Antibody Fv variants against ribosomal protein uS17

The target is uS17, a protein of the small ribosomal subunit, from Helicobacter acinonychis. The site lies mostly on beta strands and mixes charged side chains with hydrophobic ones.

Target sequence: MNTKEPHKRVVQGKVISKFAEKSAVILVERKVVHKKYRKIVKKFKKYTIHDQDNQVKVGDFVSAIECKPLSKTKSFTLKEILVVGV

Starting Fv: VH: QVQLQQSGPRLVRPSQTLSLTCAISGDFIDGEFYTWSWIRQSPSRGLEWLGRTDYNGRWYDDYAVSVKSRITVNPDTSRNQFTLQLNSVTPEDTALYYCARELRIHFDFGLYAFYWGQGTLVTVSS VL: QSALTQPASVSGSPGQSITISCTGTSSDVGKLKHLSWYQQHPDKAPKVLLYEDGYRISGVSSRFSGSKSGNTASLTISGLQAEDQADYHCSSSDSDDRVVFGGGTKLTVL

Modelled complex:
Amino acid sequence: MNTKEPHKRVVQGKVISKFAEKSAVILVERKVVHKKYRKIVKKFKKYTIHDQDNQVKVGDFVSAIECKPLSKTKSFTLKEILVVGV
Amino acid sequence: QVQLQQSGPRLVRPSQTLSLTCAISGDFIDGEFYTWSWIRQSPSRGLEWLGRTDYNGRWYDDYAVSVKSRITVNPDTSRNQFTLQLNSVTPEDTALYYCARELRIHFDFGLYAFYWGQGTLVTVSS
Amino acid sequence: QSALTQPASVSGSPGQSITISCTGTSSDVGKLKHLSWYQQHPDKAPKVLLYEDGYRISGVSSRFSGSKSGNTASLTISGLQAEDQADYHCSSSDSDDRVVFGGGTKLTVL
């Protein structure tokens, strides 16, 4: 089979909240070119991610990969902890 | 897990073009947040960053001043790889070449090479 | 010569603490923008240890710490162990965000 699956999205960001077991919220920062001024502007978006083994802590910088929705707001799962927050 | 697998020739003649390939597994090269770079290492110059490419609506490049006139870093999304092309090589380009993925933690922070390929020793000689 | 100056070698005995310096020698690189430290064992690719003022990458031992002041950064390894024997490189960005590496420091554990 030579068919390439659609890319699962990977996002990365700082863990800002652990409101429940196996769940975390990450704040994802993006660079966006502002159409009117042709300048780079920061944009932020929160994602709720699944943390199966409760590995992440607030302050960690992590990556998460798109998965089959686990809930209405949780369609990403932890991929890797990149930097420990302290 | 992200892995960077390098390939390319080990011997290149002076004045020719050095071409190396870095194949990516575990992520997609045009994925959001990814920056891909080439770094080389020699006994006389140590580690030397050569350049980077990243995707944000289109491909952006940045190259070290010392090689800017001779270097191109080419992404290839269909093969999930990126290449280094260094033109008009001399024996001074003999080095161990690494590909790497750079990471940015915060917009105001720099890029740090977090994932490295295994290295390819390239000798430039007659 | 690199715009980031490191001692060529340092040595220490197991259990001691050692410090490796990294000094920016130009007005551009001397700001130590985007400072990072890399460990490289023989025949292996470098591995990033710390970024900025000593934030540790996931999986890096707390024995590794870093600081910077003025145009000089320091990597400190406490409780020196045999496996710490390696080359250590500092890195920073110039004003155009291009990367510069120091010349490297060979650490010998006696």

All structures and binding outcomes here come from computation, with no experiment behind them. Numbering runs sequentially along each chain rather than by an antibody scheme, and binder residues are marked VH or VL. Each round edits the template, meaning the best design so far, and is compared with it.

Round 1 combines VH p.Tyr34Gly and p.Tyr115Ile with VL p.Tyr51Asp and p.Ser58Ala, and predicted binding is greatly reduced. In the template, VH Tyr34 grazes target Val10, VH Tyr115 hydrogen-bonds to target Glu80, framework VL Tyr51 rests on target Val83, and VL Ser58 pairs backbones with target Leu82. The variant cannot be placed reliably. Losing three aromatic rings and putting a charge beside a valine are plausible costs, but no single edit can be blamed.

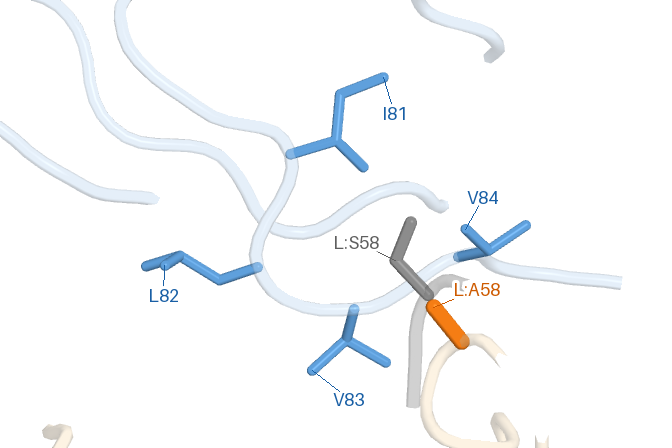
VL p.Ser58Ala is shown beside target Ile81 to Val84, with the old side chain gray, the new one orange and target residues blue. Here and below, any dashes link polar atoms that lie close in one sampled model; the text goes by what most predictions agree on, which may be fewer bonds.

Round 2 makes VH p.Phe28Asn, p.Ile105Met and p.His106Phe along with VL p.Asp53Pro. The set is predicted to improve binding. In CDR-H1, VH Asn28 keeps the phenylalanine's contact with target His7, adds a hydrogen bond to it and reaches target Lys4. In CDR-H3, VH Met105 covers target Phe61 and Val83 as isoleucine does, while VH Phe106 lies against target Lys14 and Glu29, where histidine only skims Glu29.

VL Pro53, like the aspartate, makes no lasting contact, but neighboring VL Gly54 gains a backbone hydrogen bond with target Val86, and VL Tyr55 meets target Val83. Proline may help shape CDR-L2, though the credit cannot be divided. All four edits enter the template.

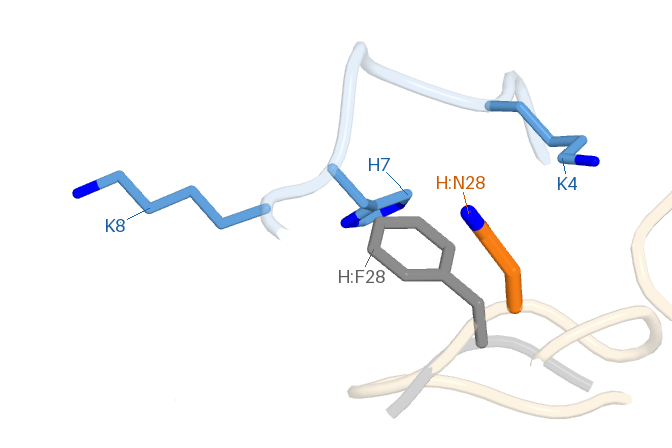
VH p.Phe28Asn is shown with target Lys4, His7 and Lys8.

Round 3 tests VL p.Gly54Ser alone, which is predicted to impair binding. The backbone bond to target Val86 disappears, as does the packing of VL Tyr55 and Arg56 against target Val83 and Val84, respectively. Glycine probably permits a loop shape that residues with side chains adopt less easily, and it stays.

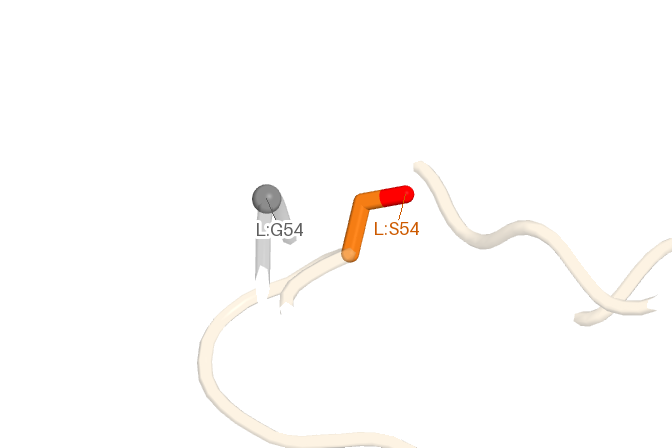
VL p.Gly54Ser is shown with the old binder laid onto the new pose.

With VH p.Tyr34Val, p.Met105Pro and p.Phe106His plus VL p.Arg56Trp, round 4 sharply reduces predicted binding. The template's VL Arg56 pairs backbones with target Val84 and lies against both it and target Val86, while VH Met105 and Phe106 supply packing from CDR-H3. No dependable model of the new complex emerges. Proline may distort CDR-H3 and tryptophan may crowd CDR-L2, and the set is dropped.

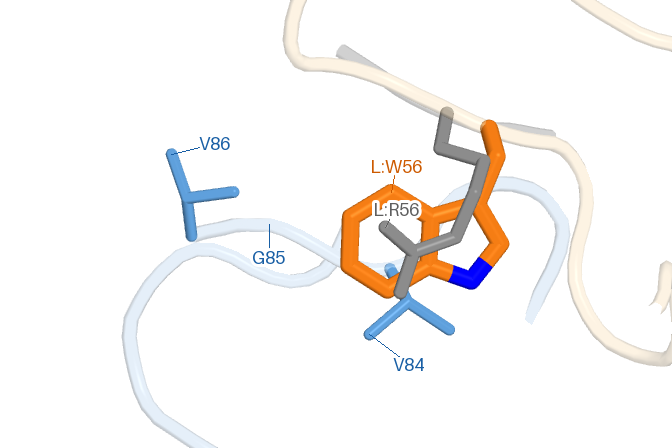
VL p.Arg56Trp is shown with target Val84, Gly85 and Val86.

Round 5 makes the single edit VH p.Phe107Glu, and predicted binding is improved. This CDR-H3 position keeps its backbone hydrogen bond to target Glu29 and its packing against target Glu29 and Lys31. Glutamate adds a salt bridge to target Lys31 and contact with target Lys42, and VH Phe106 now reaches target Phe61. A negative charge near two lysines is a likely reason for the gain. VH Glu107 joins the template.

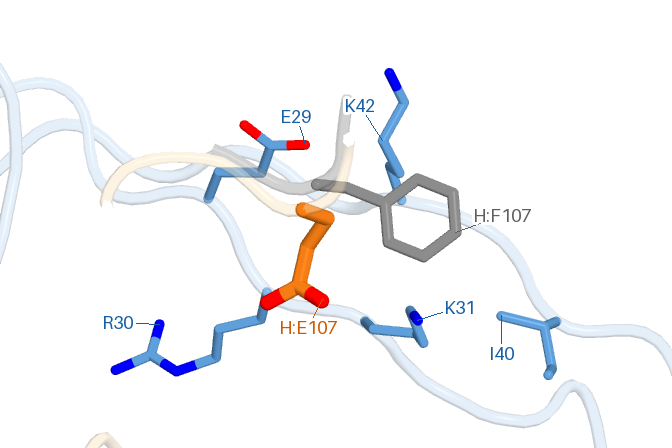
VH p.Phe107Glu is shown among target Glu29, Lys31, Ile40 and Lys42.

Round 6 brings together VH p.Phe33Gln, p.Asn56Gln, p.Met105Arg and p.Phe106Trp, which are predicted to impair binding severely. In the template, VH Phe33 sits against target Val11, Gln12, Val28 and Arg30, whereas VH Asn56 in CDR-H2 only brushes target Lys31. The variant's placement is uncertain. Polar replacements for VH Phe33 and for VH Met105, which faces target Phe61 and Val83, may spoil two hydrophobic contacts at once. The template stands.

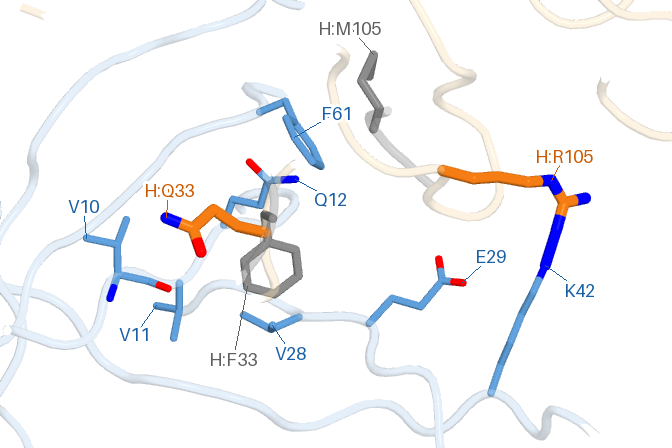
VH p.Phe33Gln and p.Met105Arg are shown with target Val11, Gln12, Val28 and Phe61.

In round 7, the edits are VH p.Asn28Ser, p.Glu32Asp, p.Glu107Gly and p.Asp108Ser, and predicted binding falls steeply. In this template VH Asn28 hydrogen-bonds to the backbone of target Glu5, and VH Glu32, Glu107 and Asp108 form salt bridges with target Arg30, Lys31 and Lys42, respectively. Shortening one acid and removing two could weaken the match to this basic surface, although there is no trustworthy structure to confirm it. None is kept.

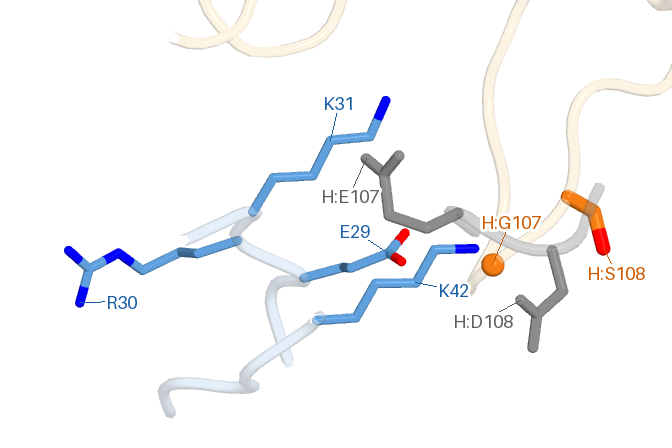
VH p.Glu107Gly and p.Asp108Ser are shown with target Glu29, Arg30, Lys31 and Lys42.

Round 8 tries VH p.Glu32Tyr, p.Met105Phe and p.Glu107Asp with VL p.Ile57Val. Predicted binding is greatly reduced, and the template is retained. VH Tyr32 lacks the charge that pairs with target Arg30, VH Phe105 is stiffer than methionine, and VH Asp107 has less reach toward target Lys31. VL Ile57 makes only glancing contact with target Leu82 and Val83 beforehand. With the new arrangement unresolved, any of these could contribute.

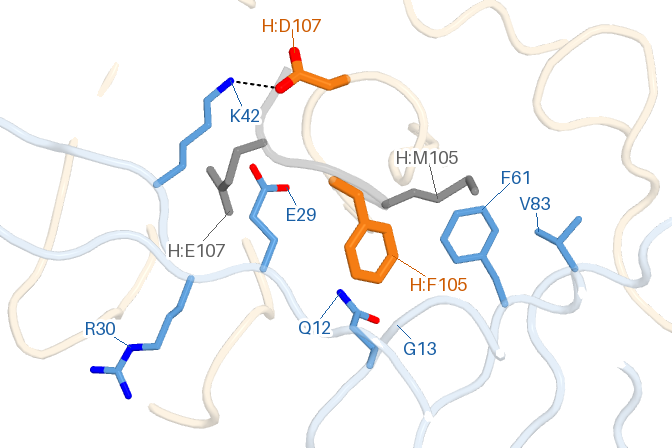
VH p.Met105Phe and p.Glu107Asp are shown with target Glu29, Lys42, Phe61 and Val83.

Round 9 applies just VH p.Asn28Ser and p.Glu32Asp, a pair predicted to impair binding heavily. Again the Fv finds no reliable position, so these two edits from round 7 suffice for a large loss even with the CDR-H3 acids intact. Both shorten a CDR-H1 side chain, suggesting that reach toward target Glu5 or Arg30 matters. Both are discarded.

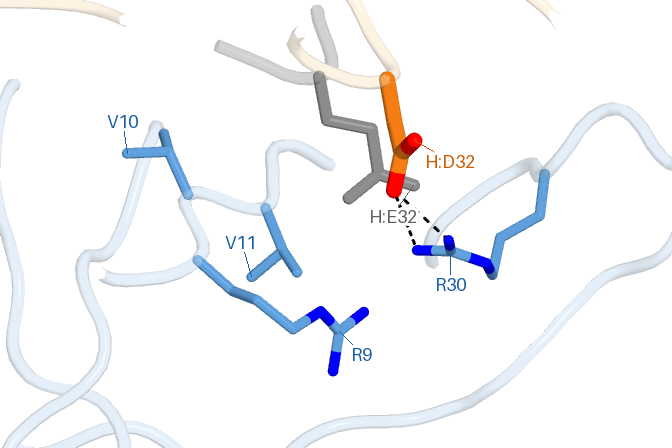
VH p.Glu32Asp is shown with target Arg9, Val10, Val11 and Arg30.

Round 10 joins VH p.Leu103Tyr and p.Glu107Gln to VL p.Tyr55Phe and p.Ser58Thr, and predicted binding drops far below the template's. Before the edits, VH Leu103 and VL Ser58 both touch target Leu82, and VL Tyr55 rests on target Val83. Larger residues may crowd target Leu82, and glutamine cannot form the salt bridge to target Lys31. The modelled complex is too uncertain to check either idea, and nothing carries forward.

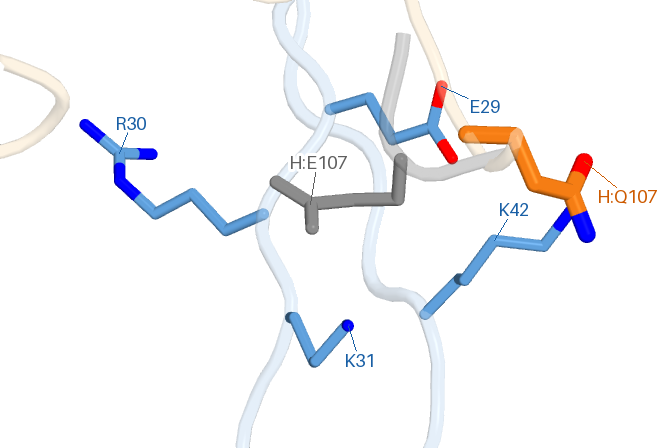
VH p.Glu107Gln is shown near target Glu29, Arg30, Lys31 and Lys42, with the variant laid onto the earlier design's pose.

In round 11, VH p.Glu32Trp and VL p.Gly54Leu together are predicted to impair binding greatly. Tryptophan removes the acid facing target Arg30, and leucine adds bulk where glycine passes close to target Val84 and Gly85. No credible placement results, but lost charge pairing and a strained CDR-L2 would fit the earlier rounds at these positions. The template is unchanged.

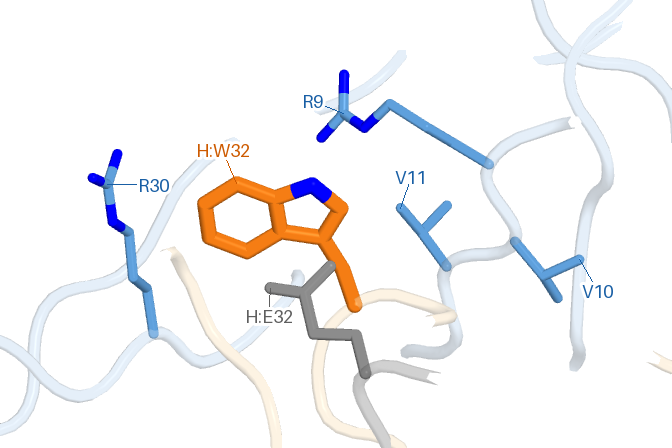
VH p.Glu32Trp is shown with target Arg9, Val10, Val11 and Arg30.

Round 12 makes VL p.Tyr55Phe and p.Ser58Arg, and predicted binding is reduced. The ring at VL position 55 shifts from target Val83 to Val86. VL Arg58 lies against target Ile81 and Val84 but loses serine's hydrogen bonds to the backbone of target Ile81 and Leu82. The backbone bond between VL Arg56 and target Val84 also goes. CDR-L2 appears to slip along the target strand, and neither edit is kept.

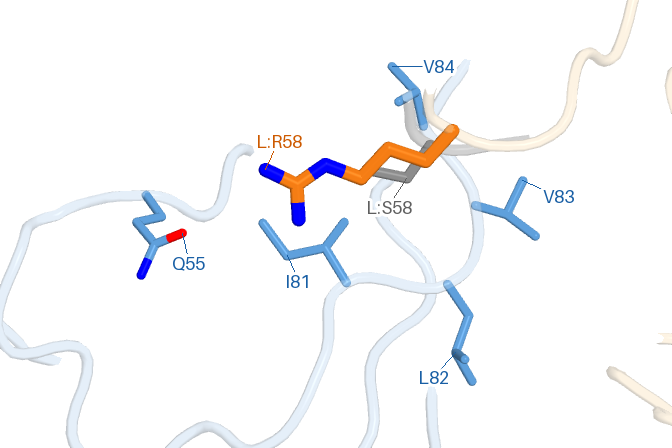
VL p.Ser58Arg is shown with target Gln55 and Ile81 to Val84.

Round 13 pairs VH p.Glu107Phe with VH p.Tyr112Met and is predicted to improve binding. VH Phe107 gives up the salt bridge but keeps the backbone bond to target Glu29, spreading across target Glu29, Lys31, Ile40 and Lys42. Also in CDR-H3, VH Met112 has no steady contact where tyrosine grazes target Val83, and VL Ile57 now settles against that valine. Both edits enter the template.

Since phenylalanine ranks below glutamate in round 5, the ring is not clearly the cause. This design differs from the round 2 template only by VH Met112, which points to a benefit from methionine, perhaps an indirect one through making room near target Val83.

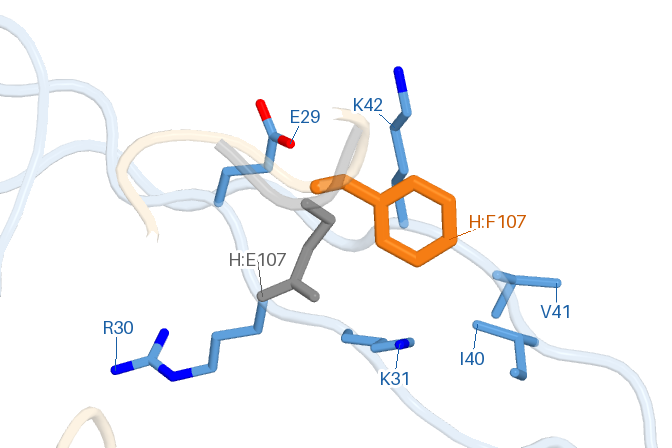
VH p.Glu107Phe is shown among target Glu29, Lys31, Ile40 and Lys42.

Round 14 tests VH p.Phe107Leu, and predicted binding is essentially unchanged. Leucine preserves the backbone bond and the packing against target Glu29, Lys31 and Lys42, exchanging target Ile40 for Arg30. An aromatic ring seems unnecessary for covering the carbon stems of these charged side chains. The template keeps phenylalanine.

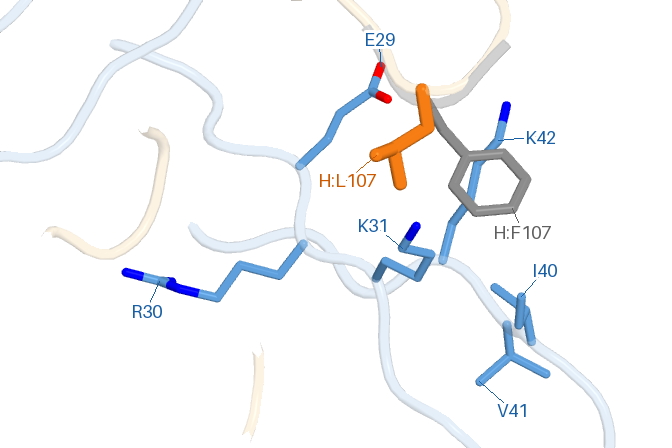
VH p.Phe107Leu is shown among target Glu29, Arg30, Lys31, Ile40 and Lys42.

Round 15 introduces VH p.Tyr115Arg, which is predicted to impair binding. The hydrogen bond from this CDR-H3 position to target Glu80 becomes a salt bridge, but VH Asp27 loses its own bridge to target Lys79 and VH Tyr34 leaves target Val10. The new charge pair apparently fails to repay the losses elsewhere, and tyrosine stays.

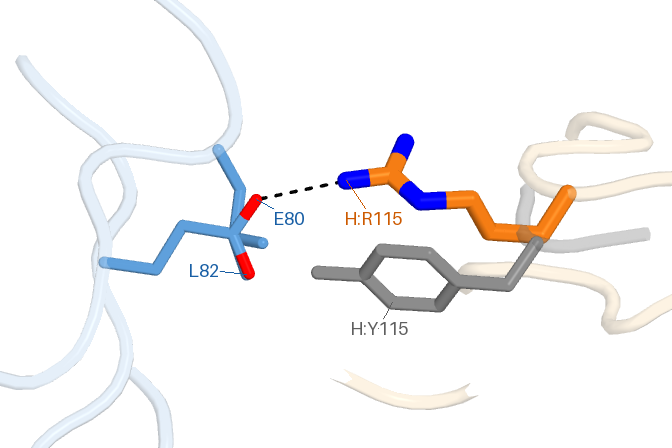
VH p.Tyr115Arg is shown with target Glu80 and Leu82.

Round 16 makes VH p.Asn28Val and p.Phe33Val, and predicted binding is greatly reduced. VH Val28 still touches target His7 but loses the hydrogen bond. VH Val33 contacts target Val10, Val11 and Gln12 without reaching target Val28 or Arg30, and VH Glu32 loses its salt bridges to target Arg9 and Arg30. The large ring may help seat CDR-H1, though the two edits are not tested separately. Neither is kept.

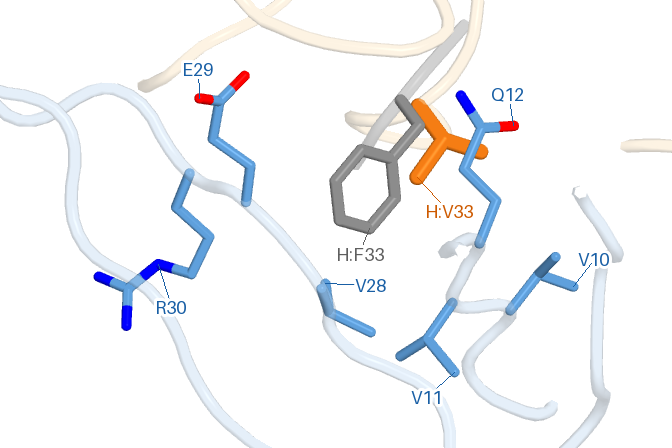
VH p.Phe33Val is shown with target Val10 to Gln12 and Val28 to Arg30.

The best design overall is the round 13 template, with predicted binding far above that of the start. It carries VH p.Phe28Asn, p.Ile105Met, p.His106Phe and p.Tyr112Met, together with VL p.Asp53Pro.

Final Fv: VH: QVQLQQSGPRLVRPSQTLSLTCAISGDNIDGEFYTWSWIRQSPSRGLEWLGRTDYNGRWYDDYAVSVKSRITVNPDTSRNQFTLQLNSVTPEDTALYYCARELRMFFDFGLMAFYWGQGTLVTVSS VL: QSALTQPASVSGSPGQSITISCTGTSSDVGKLKHLSWYQQHPDKAPKVLLYEPGYRISGVSSRFSGSKSGNTASLTISGLQAEDQADYHCSSSDSDDRVVFGGGTKLTVL

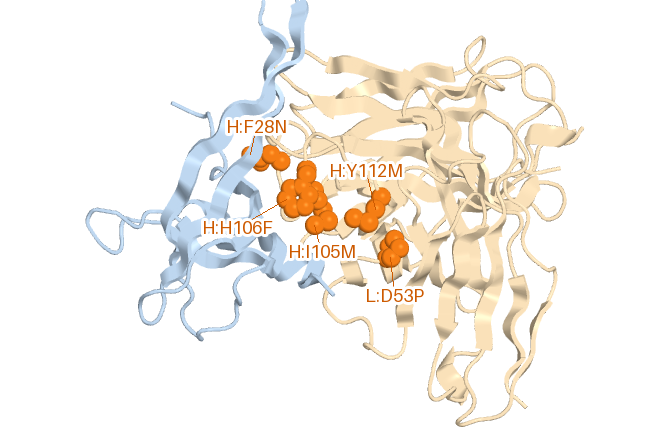
The whole final complex is shown with the target pale blue, the binder pale orange and side chains that differ from the start as orange spheres.

Against this target, the predictions favor hydrophobic packing flanked by acids. In CDR-H1, that means a large ring at VH 33 over target Val11 and Val28, glutamate at VH 32 for target Arg9 and Arg30, and a hydrogen-bonding amide at VH 28. In CDR-H3, they favor nonpolar residues at VH 103, 105 and 106 against target Leu82, Val83 and Phe61, with methionine at VH 112 and tyrosine at VH 115. VH Asp27 and Asp108 pair with target lysines, while VH 107 accepts glutamate, phenylalanine or leucine, each keeping the backbone bond to target Glu29.

In CDR-L2, the favored designs keep glycine at VL 54 and serine at VL 58 and, together with VL Arg56, bond backbone to backbone with target Leu82, Val84 and Val86. The predictions argue against adding bulk at those two small residues, shortening or removing the acid at VH 32, and putting polar groups on the hydrophobic contacts, although much of that evidence comes from edits made in combination.